The target is a bacterial dihydrofolate reductase, the enzyme that reduces dihydrofolate to tetrahydrofolate. The site spans two of its helices and the neighboring loops, where nonpolar side chains lie among charged ones.

Target sequence: MKHPEITLVLARASNNIIGNKDRLPWHIPADMRHFKQITKGRPMIMGRKTFDSLPGLLEGRRHIVMTRDTEWEEDGAETAYNVQQALKIATSPHVYIIGGAEIYAMFLPMADRIELTEIHMDAMGDVSFDADLYDGFEEQKRESFPATDKIPAYDFVTLIRKEKPNNG

Starting minibinder, 87 residues: QPPPTEEELLRLFRAFFDAWEAYRAAPDAVPDDEAPYNPAVRRARKVFRKAWAEFYDAFKNYPSQEEAERILERNADSPEVFYLAFL

Structure prediction before any mutation:
Amino acid sequence: MKHPEITLVLARASNNIIGNKDRLPWHIPADMRHFKQITKGRPMIMGRKTFDSLPGLLEGRRHIVMTRDTEWEEDGAETAYNVQQALKIATSPHVYIIGGAEIYAMFLPMADRIELTEIHMDAMGDVSFDADLYDGFEEQKRESFPATDKIPAYDFVTLIRKEKPNNG
Amino acid sequence: QPPPTEEELLRLFRAFFDAWEAYRAAPDAVPDDEAPYNPAVRRARKVFRKAWAEFYDAFKNYPSQEEAERILERNADSPEVFYLAFL
Repeated sequence: MKHPEITLVLARASNNIIGNKDRLPWHIPADMRHFKQITKGRPMIMGRKTFDSLPGLLEGRRHIVMTRDTEWEEDGAETAYNVQQALKIATSPHVYIIGGAEIYAMFLPMADRIELTEIHMDAMGDVSFDADLYDGFEEQKRESFPATDKIPAYDFVTLIRKEKPNNG
Repeated sequence: QPPPTEEELLRLFRAFFDAWEAYRAAPDAVPDDEAPYNPAVRRARKVFRKAWAEFYDAFKNYPSQEEAERILERNADSPEVFYLAFL
């Protein structure tokens, strides 16, 4: 196996909502700090709409943007047209998949790790990611945070893909 | 070079907020397949990203990060804009 460790980084509500009109349906500063801590120093792979939702280039991180549009380009973005090209461009032992739903779906079958933020609420939104993230993955770590007046309860969960049999 | 003042931080934050509102509204006026190339949408995104960069530089260089966060929390009209400061 000669490819980078692939990690999905996503936050998902109890009803599988991950977005609303190209934005997050919740506002949890701790989750953004968590995202930054996870991704800083490594390439991020994302869809074009996700890139457009960012306020700009995130400090200390490469932006690999997947699109089918051969005319699309933006300063500071590295354009890829498919999964294999995105991984080739990354040239890093670790890459992070940061959305949206279509991009998560493309990379989930080959992902080694999921850094999941479980948001304990039903969210209003128009983007879902319904995959069973625990199928084929073992929970390695969970950090739980109670709700406050402004912020729902949430957990940071690390899921690791289950090992293959040892006689391969 | 002197650190950002509270007044300067708030001025940049307000400029960023105004740019963000203009940018989030701009794509609604055009078809989805045209939006990445539409001159008004592209202009709004450039203004938004420039305002973000200026605000973020002041935020990062504010003498006390805890105080900077409290200043923004008290002055945010939208939690989404305050939330972006942490990326």

All structures and effects described here come from computer prediction of the complex, not from measurement. Each mutant alters the incumbent, the best binder so far, and is compared with it.

After F86M, does the binder bind the target more or less avidly? Apparently neither; predicted binding is about unchanged, so the start remains the incumbent. In the binder's fifth helix, F86 rests against target P29 and R33. Methionine meets target M32 instead, seemingly an even trade.

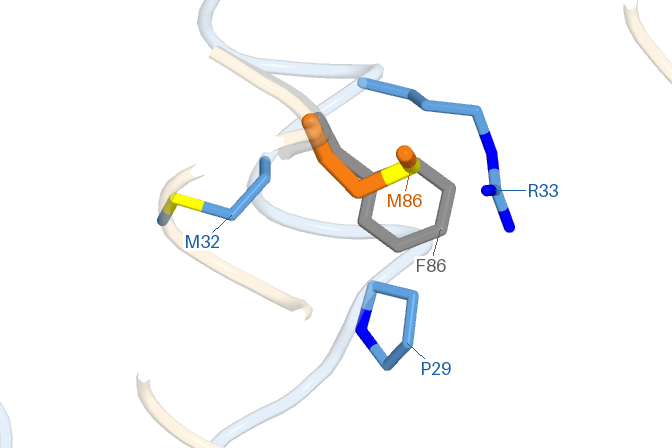
F86M beside target P29, M32 and R33, with the old side chain gray, the new one orange and target residues blue. In every panel, a dashed line is a polar contact in that particular model; the description keeps to bonds found in a majority of the models.

Does F86Y give the target a stronger partner than the incumbent? No, an equivalent one in the prediction, and it is not kept. Tyrosine preserves the ring's contacts with target P29 and R33 and adds M32, but binder L87 loses touch with target P55, perhaps offsetting the addition.

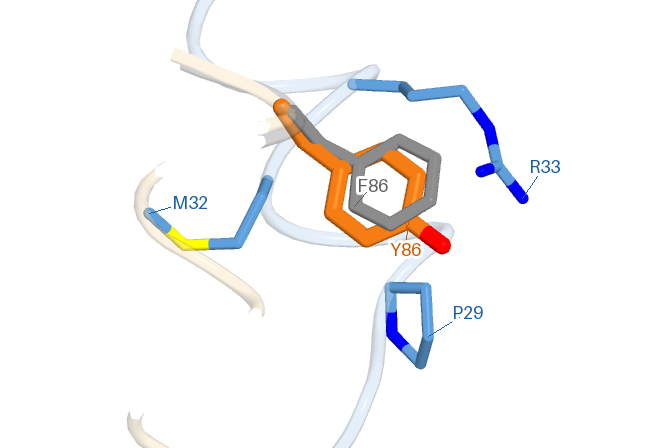
F86Y with target P29, M32 and R33.

Is the W52I, L87I mutant a stronger or weaker binder than the incumbent? Far weaker, by prediction. Binder W52, in the third helix, covers target P55 and G56, while the terminal L87 nestles among target M32, F35, P55 and L58. The mutant cannot be placed reliably. Both replacements are nonpolar, so size or shape probably matters, though neither mutation can be blamed alone.

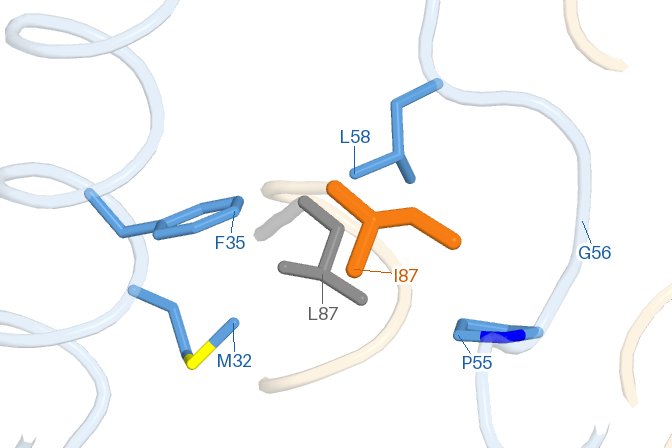
L87I with target M32, F35, P55, G56 and L58.

Would swapping the incumbent for the F86L mutant improve binding? Yes, an improvement is predicted, and F86L is carried forward. Leucine holds on to target P29 and R33 and also reaches M32, although binder R42 loses its salt bridge to target E74. Tyrosine reaches the same residues without benefit, which suggests that leucine's shape fits this patch better.

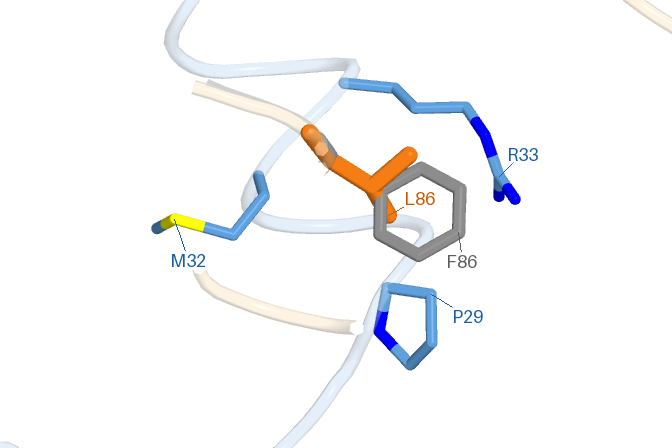
F86L with target P29, M32 and R33.

What is the call on R49V with W52L: keep, cut or indifferent? Cut; predicted binding worsens sharply. In the incumbent's third helix, R49 hydrogen-bonds to the backbone of target F51 and L54, and both R49 and W52 lie against target P55. Valine cannot make those bonds and leucine offers less surface than tryptophan. Either loss might explain why no dependable binding arrangement emerges.

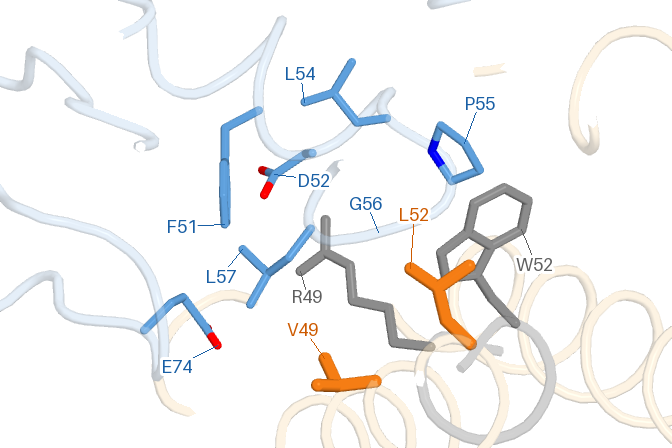
R49V and W52L near target F51, L54, P55 and G56.

Is the F16R mutant a gain or a loss for binding? A large predicted loss. F16, in the binder's first helix, only grazes target P55, and arginine finds no lasting partner. Binder R49 also lets go of target G56 and the L54 backbone. So faint an original contact hardly explains the drop; the new charge may disturb the binder's own packing.

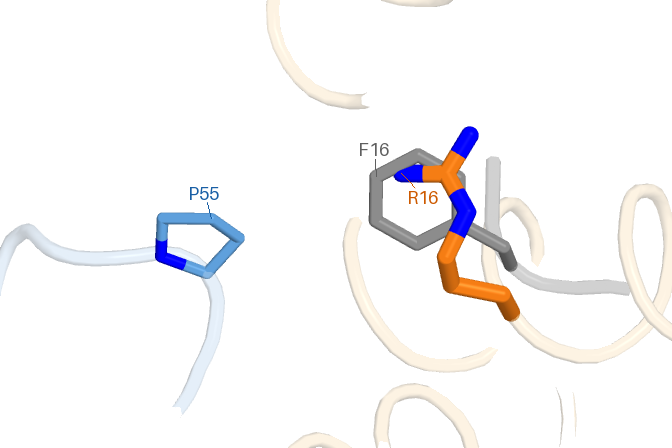
F16R beside target P55.

After P79E, does the binder hold the target more or less avidly? Less avidly, the prediction suggests. Both proline and glutamate at this fifth-helix position touch target H27, but the binder shifts. Its E21 gains a salt bridge to target R23, while its E80 and E69 lose theirs to target R23 and R33. The cost seems to lie in that rearrangement.

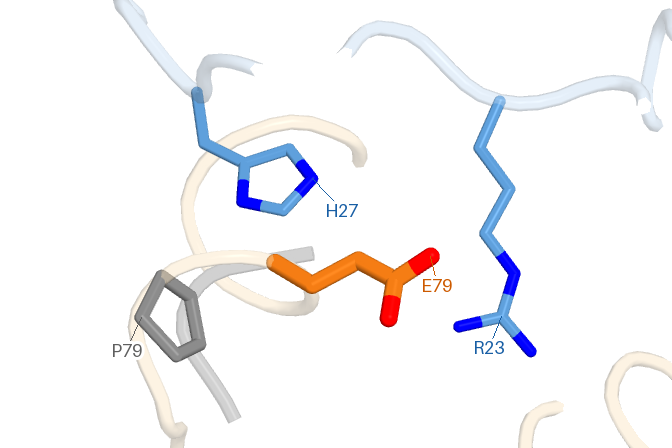
P79E with target R23 and H27.

Does R49V with W52M give the target a stronger partner? No, a far weaker one is predicted, with no trustworthy placement. Valine again removes the side-chain bonds to the backbone of target F51 and L54. Flexible methionine, replacing the ring over target P55, rescues the pair no better than leucine does, and the two mutations' effects remain entangled.

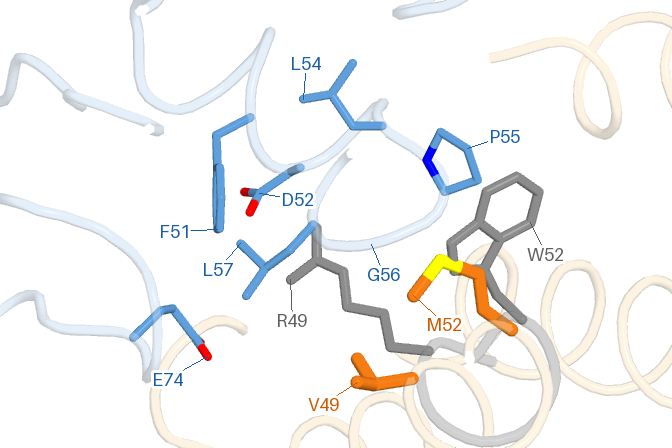
W52M and R49V near target F51, L54, P55 and G56.

Is the L86V mutant a stronger or weaker binder than the incumbent? Weaker, as modelled. The binder shifts, and position 86 leaves target P29, M32 and R33 for L58 and a backbone hydrogen bond to R61. Binder Y56 also loses its bond to target K36. Valine may be too short to fill leucine's place.

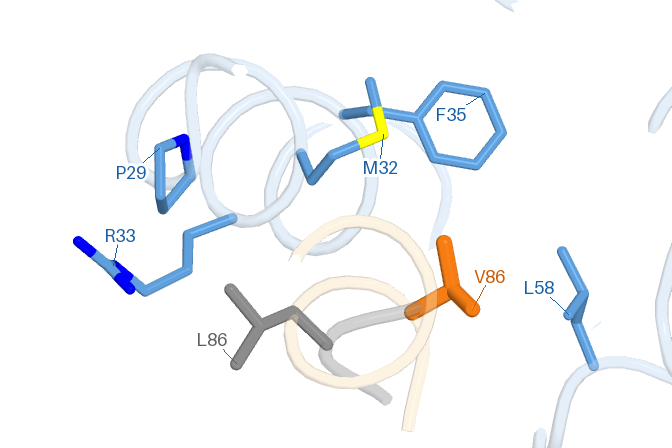
L86V among target P29, M32, R33, F35 and L58.

Would replacing the incumbent with the R49N mutant improve binding? Yes, the prediction improves, and R49N joins F86L. Asparagine gives up arginine's hydrogen bonds to the backbone of target F51 and L54 for one to that of P55. Binder F16 settles against target P55, and binder R42 regains target E74. A smaller polar residue may let its neighbors fit better, and arginine is evidently dispensable here.

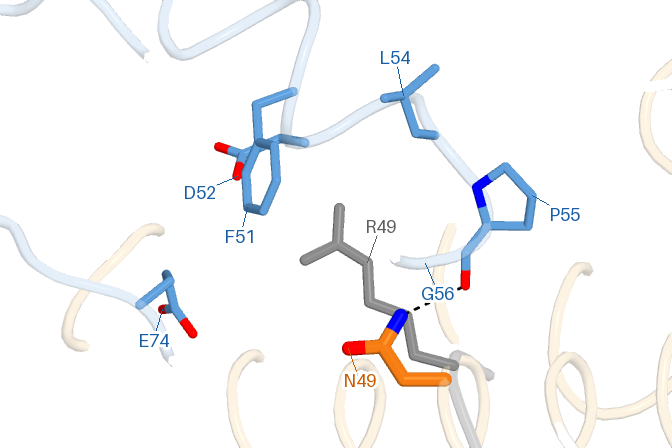
R49N near target F51, L54, P55, G56 and E74.

Keep, cut or indifferent: what about F16M with L86H? Cut; computed binding falls steeply, and the binder's position becomes uncertain. The incumbent sets F16 against target P55 and L86 against target P29, M32 and R33. Polar histidine may suit that patch poorly, but the loss of the ring at binder position 16 could matter too.

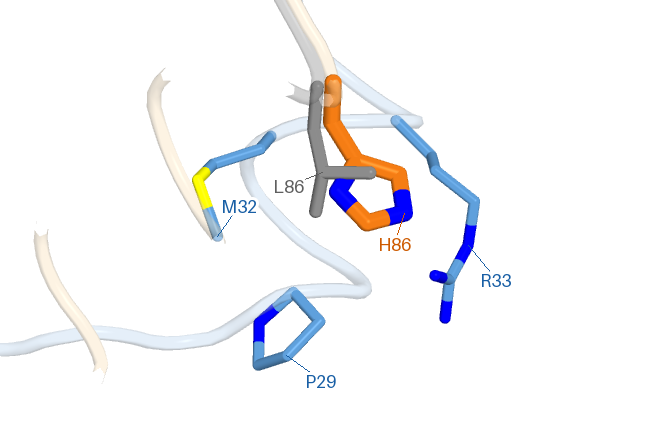
L86H with target P29, M32 and R33.

Is E69S a gain or a loss for binding? A heavy loss, by prediction. E69, in the binder's fourth helix, forms a salt bridge with target R33, which the short, uncharged serine scarcely reaches. A new hydrogen bond from binder R45 to the backbone of target F51 does not compensate, so the charge pair appears important.

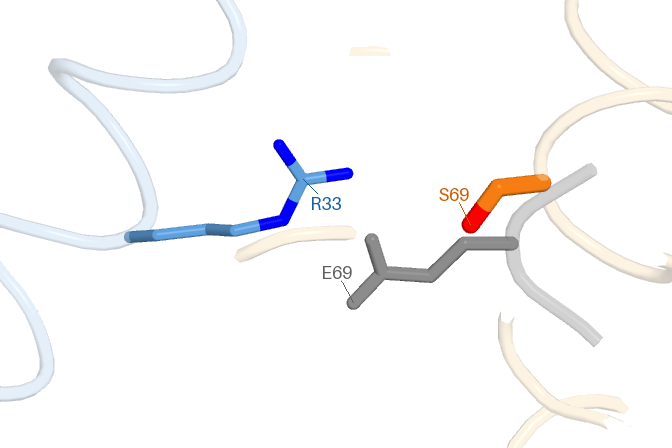
E69S beside target R33.

After Y23R and L86D, does the binder bind more or less avidly? Far less avidly in the prediction, which yields no reliable arrangement. Y23, in the binder's first helix, hydrogen-bonds to the backbone of target D52, and L86 covers target P29 and M32. Burying aspartate against those nonpolar residues is probably costly, though its share cannot be separated from that of Y23R.

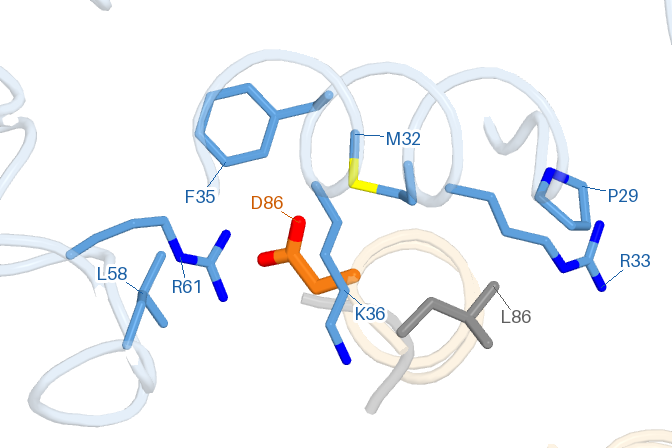
L86D, laid onto the earlier design's pose, near target P29, M32, R33 and K36.

Does E80R give the target a stronger partner than the incumbent? No, a much weaker one is expected. E80, in the binder's fifth helix, pairs with target R23 and touches H27, whereas arginine keeps neither contact. The binder shifts, and its N49 and Y56 lose their hydrogen bonds to target P55 and K36. Replacing attraction with repulsion is a likely cause.

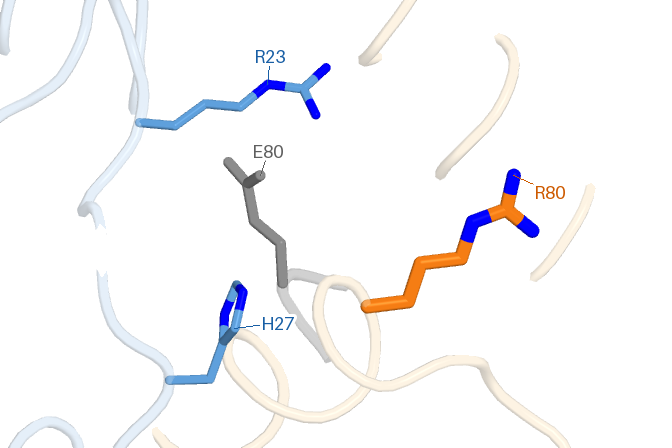
E80R with target R23 and H27.

Is the F17G, F48L mutant a stronger or weaker binder than the incumbent? Far stronger, as predicted, and both mutations are carried forward. First-helix position 17 has no lasting target contact before or after, and third-helix position 48 touches target P55 either way. Elsewhere, binder W20 reaches P55 and binder D32 engages target R48 and K49, while some polar links go, including that of binder N49. Removing bulk may let the helices resettle, but neither mutation is tested alone.

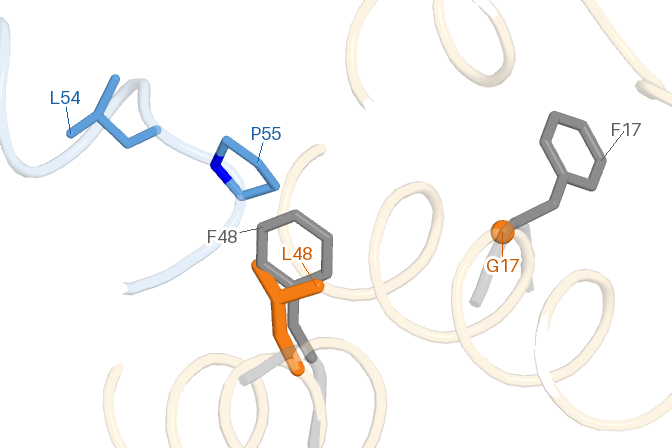
F48L and F17G with target L54 and P55.

Would swapping the incumbent for the P79Y mutant improve binding? No, it is predicted to be a lateral change, and proline stays. Binder P79 sits against target H27, while tyrosine only brushes target H27 and K150, so the larger ring seems to add little.

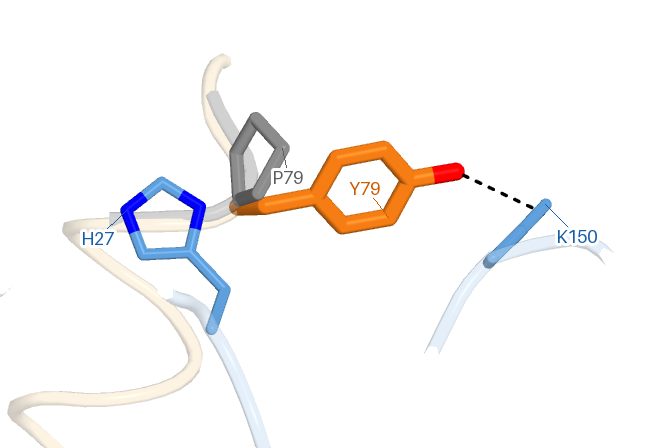
P79Y with target H27 and K150.

The best design overall carries F17G, F48L, R49N and F86L, and is predicted to bind far better than the start.

Its sequence: QPPPTEEELLRLFRAFGDAWEAYRAAPDAVPDDEAPYNPAVRRARKVLNKAWAEFYDAFKNYPSQEEAERILERNADSPEVFYLALL

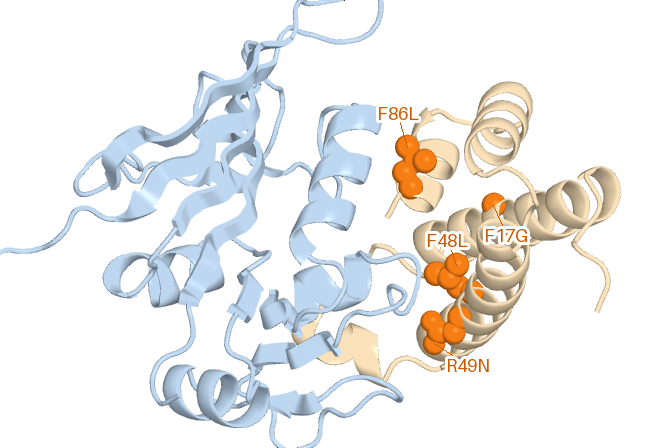
The final complex, with the target pale blue, the binder pale orange and side chains that differ from the start as orange spheres.

The predictions favor a binder that covers two nonpolar areas of this target. Target P55 is surrounded by binder F16, W20, L48, W52, L84 and L87, while the patch around target P29 and M32 takes binder F82, Y83 and L86. At position 86, leucine does better than phenylalanine, tyrosine, methionine or valine. Acidic side chains are favored at binder positions 69 and 80, opposite target R33 and R23, as are asparagine at 49 and the smaller pair G17 and L48. Position 79 accepts proline or tyrosine.

The predictions disfavor arginine at binder positions 16 and 80, serine at 69 and glutamate at 79. Replacing Y23, W52 or L87, or putting histidine or aspartate at 86, also looks risky, although that evidence comes only from double mutants.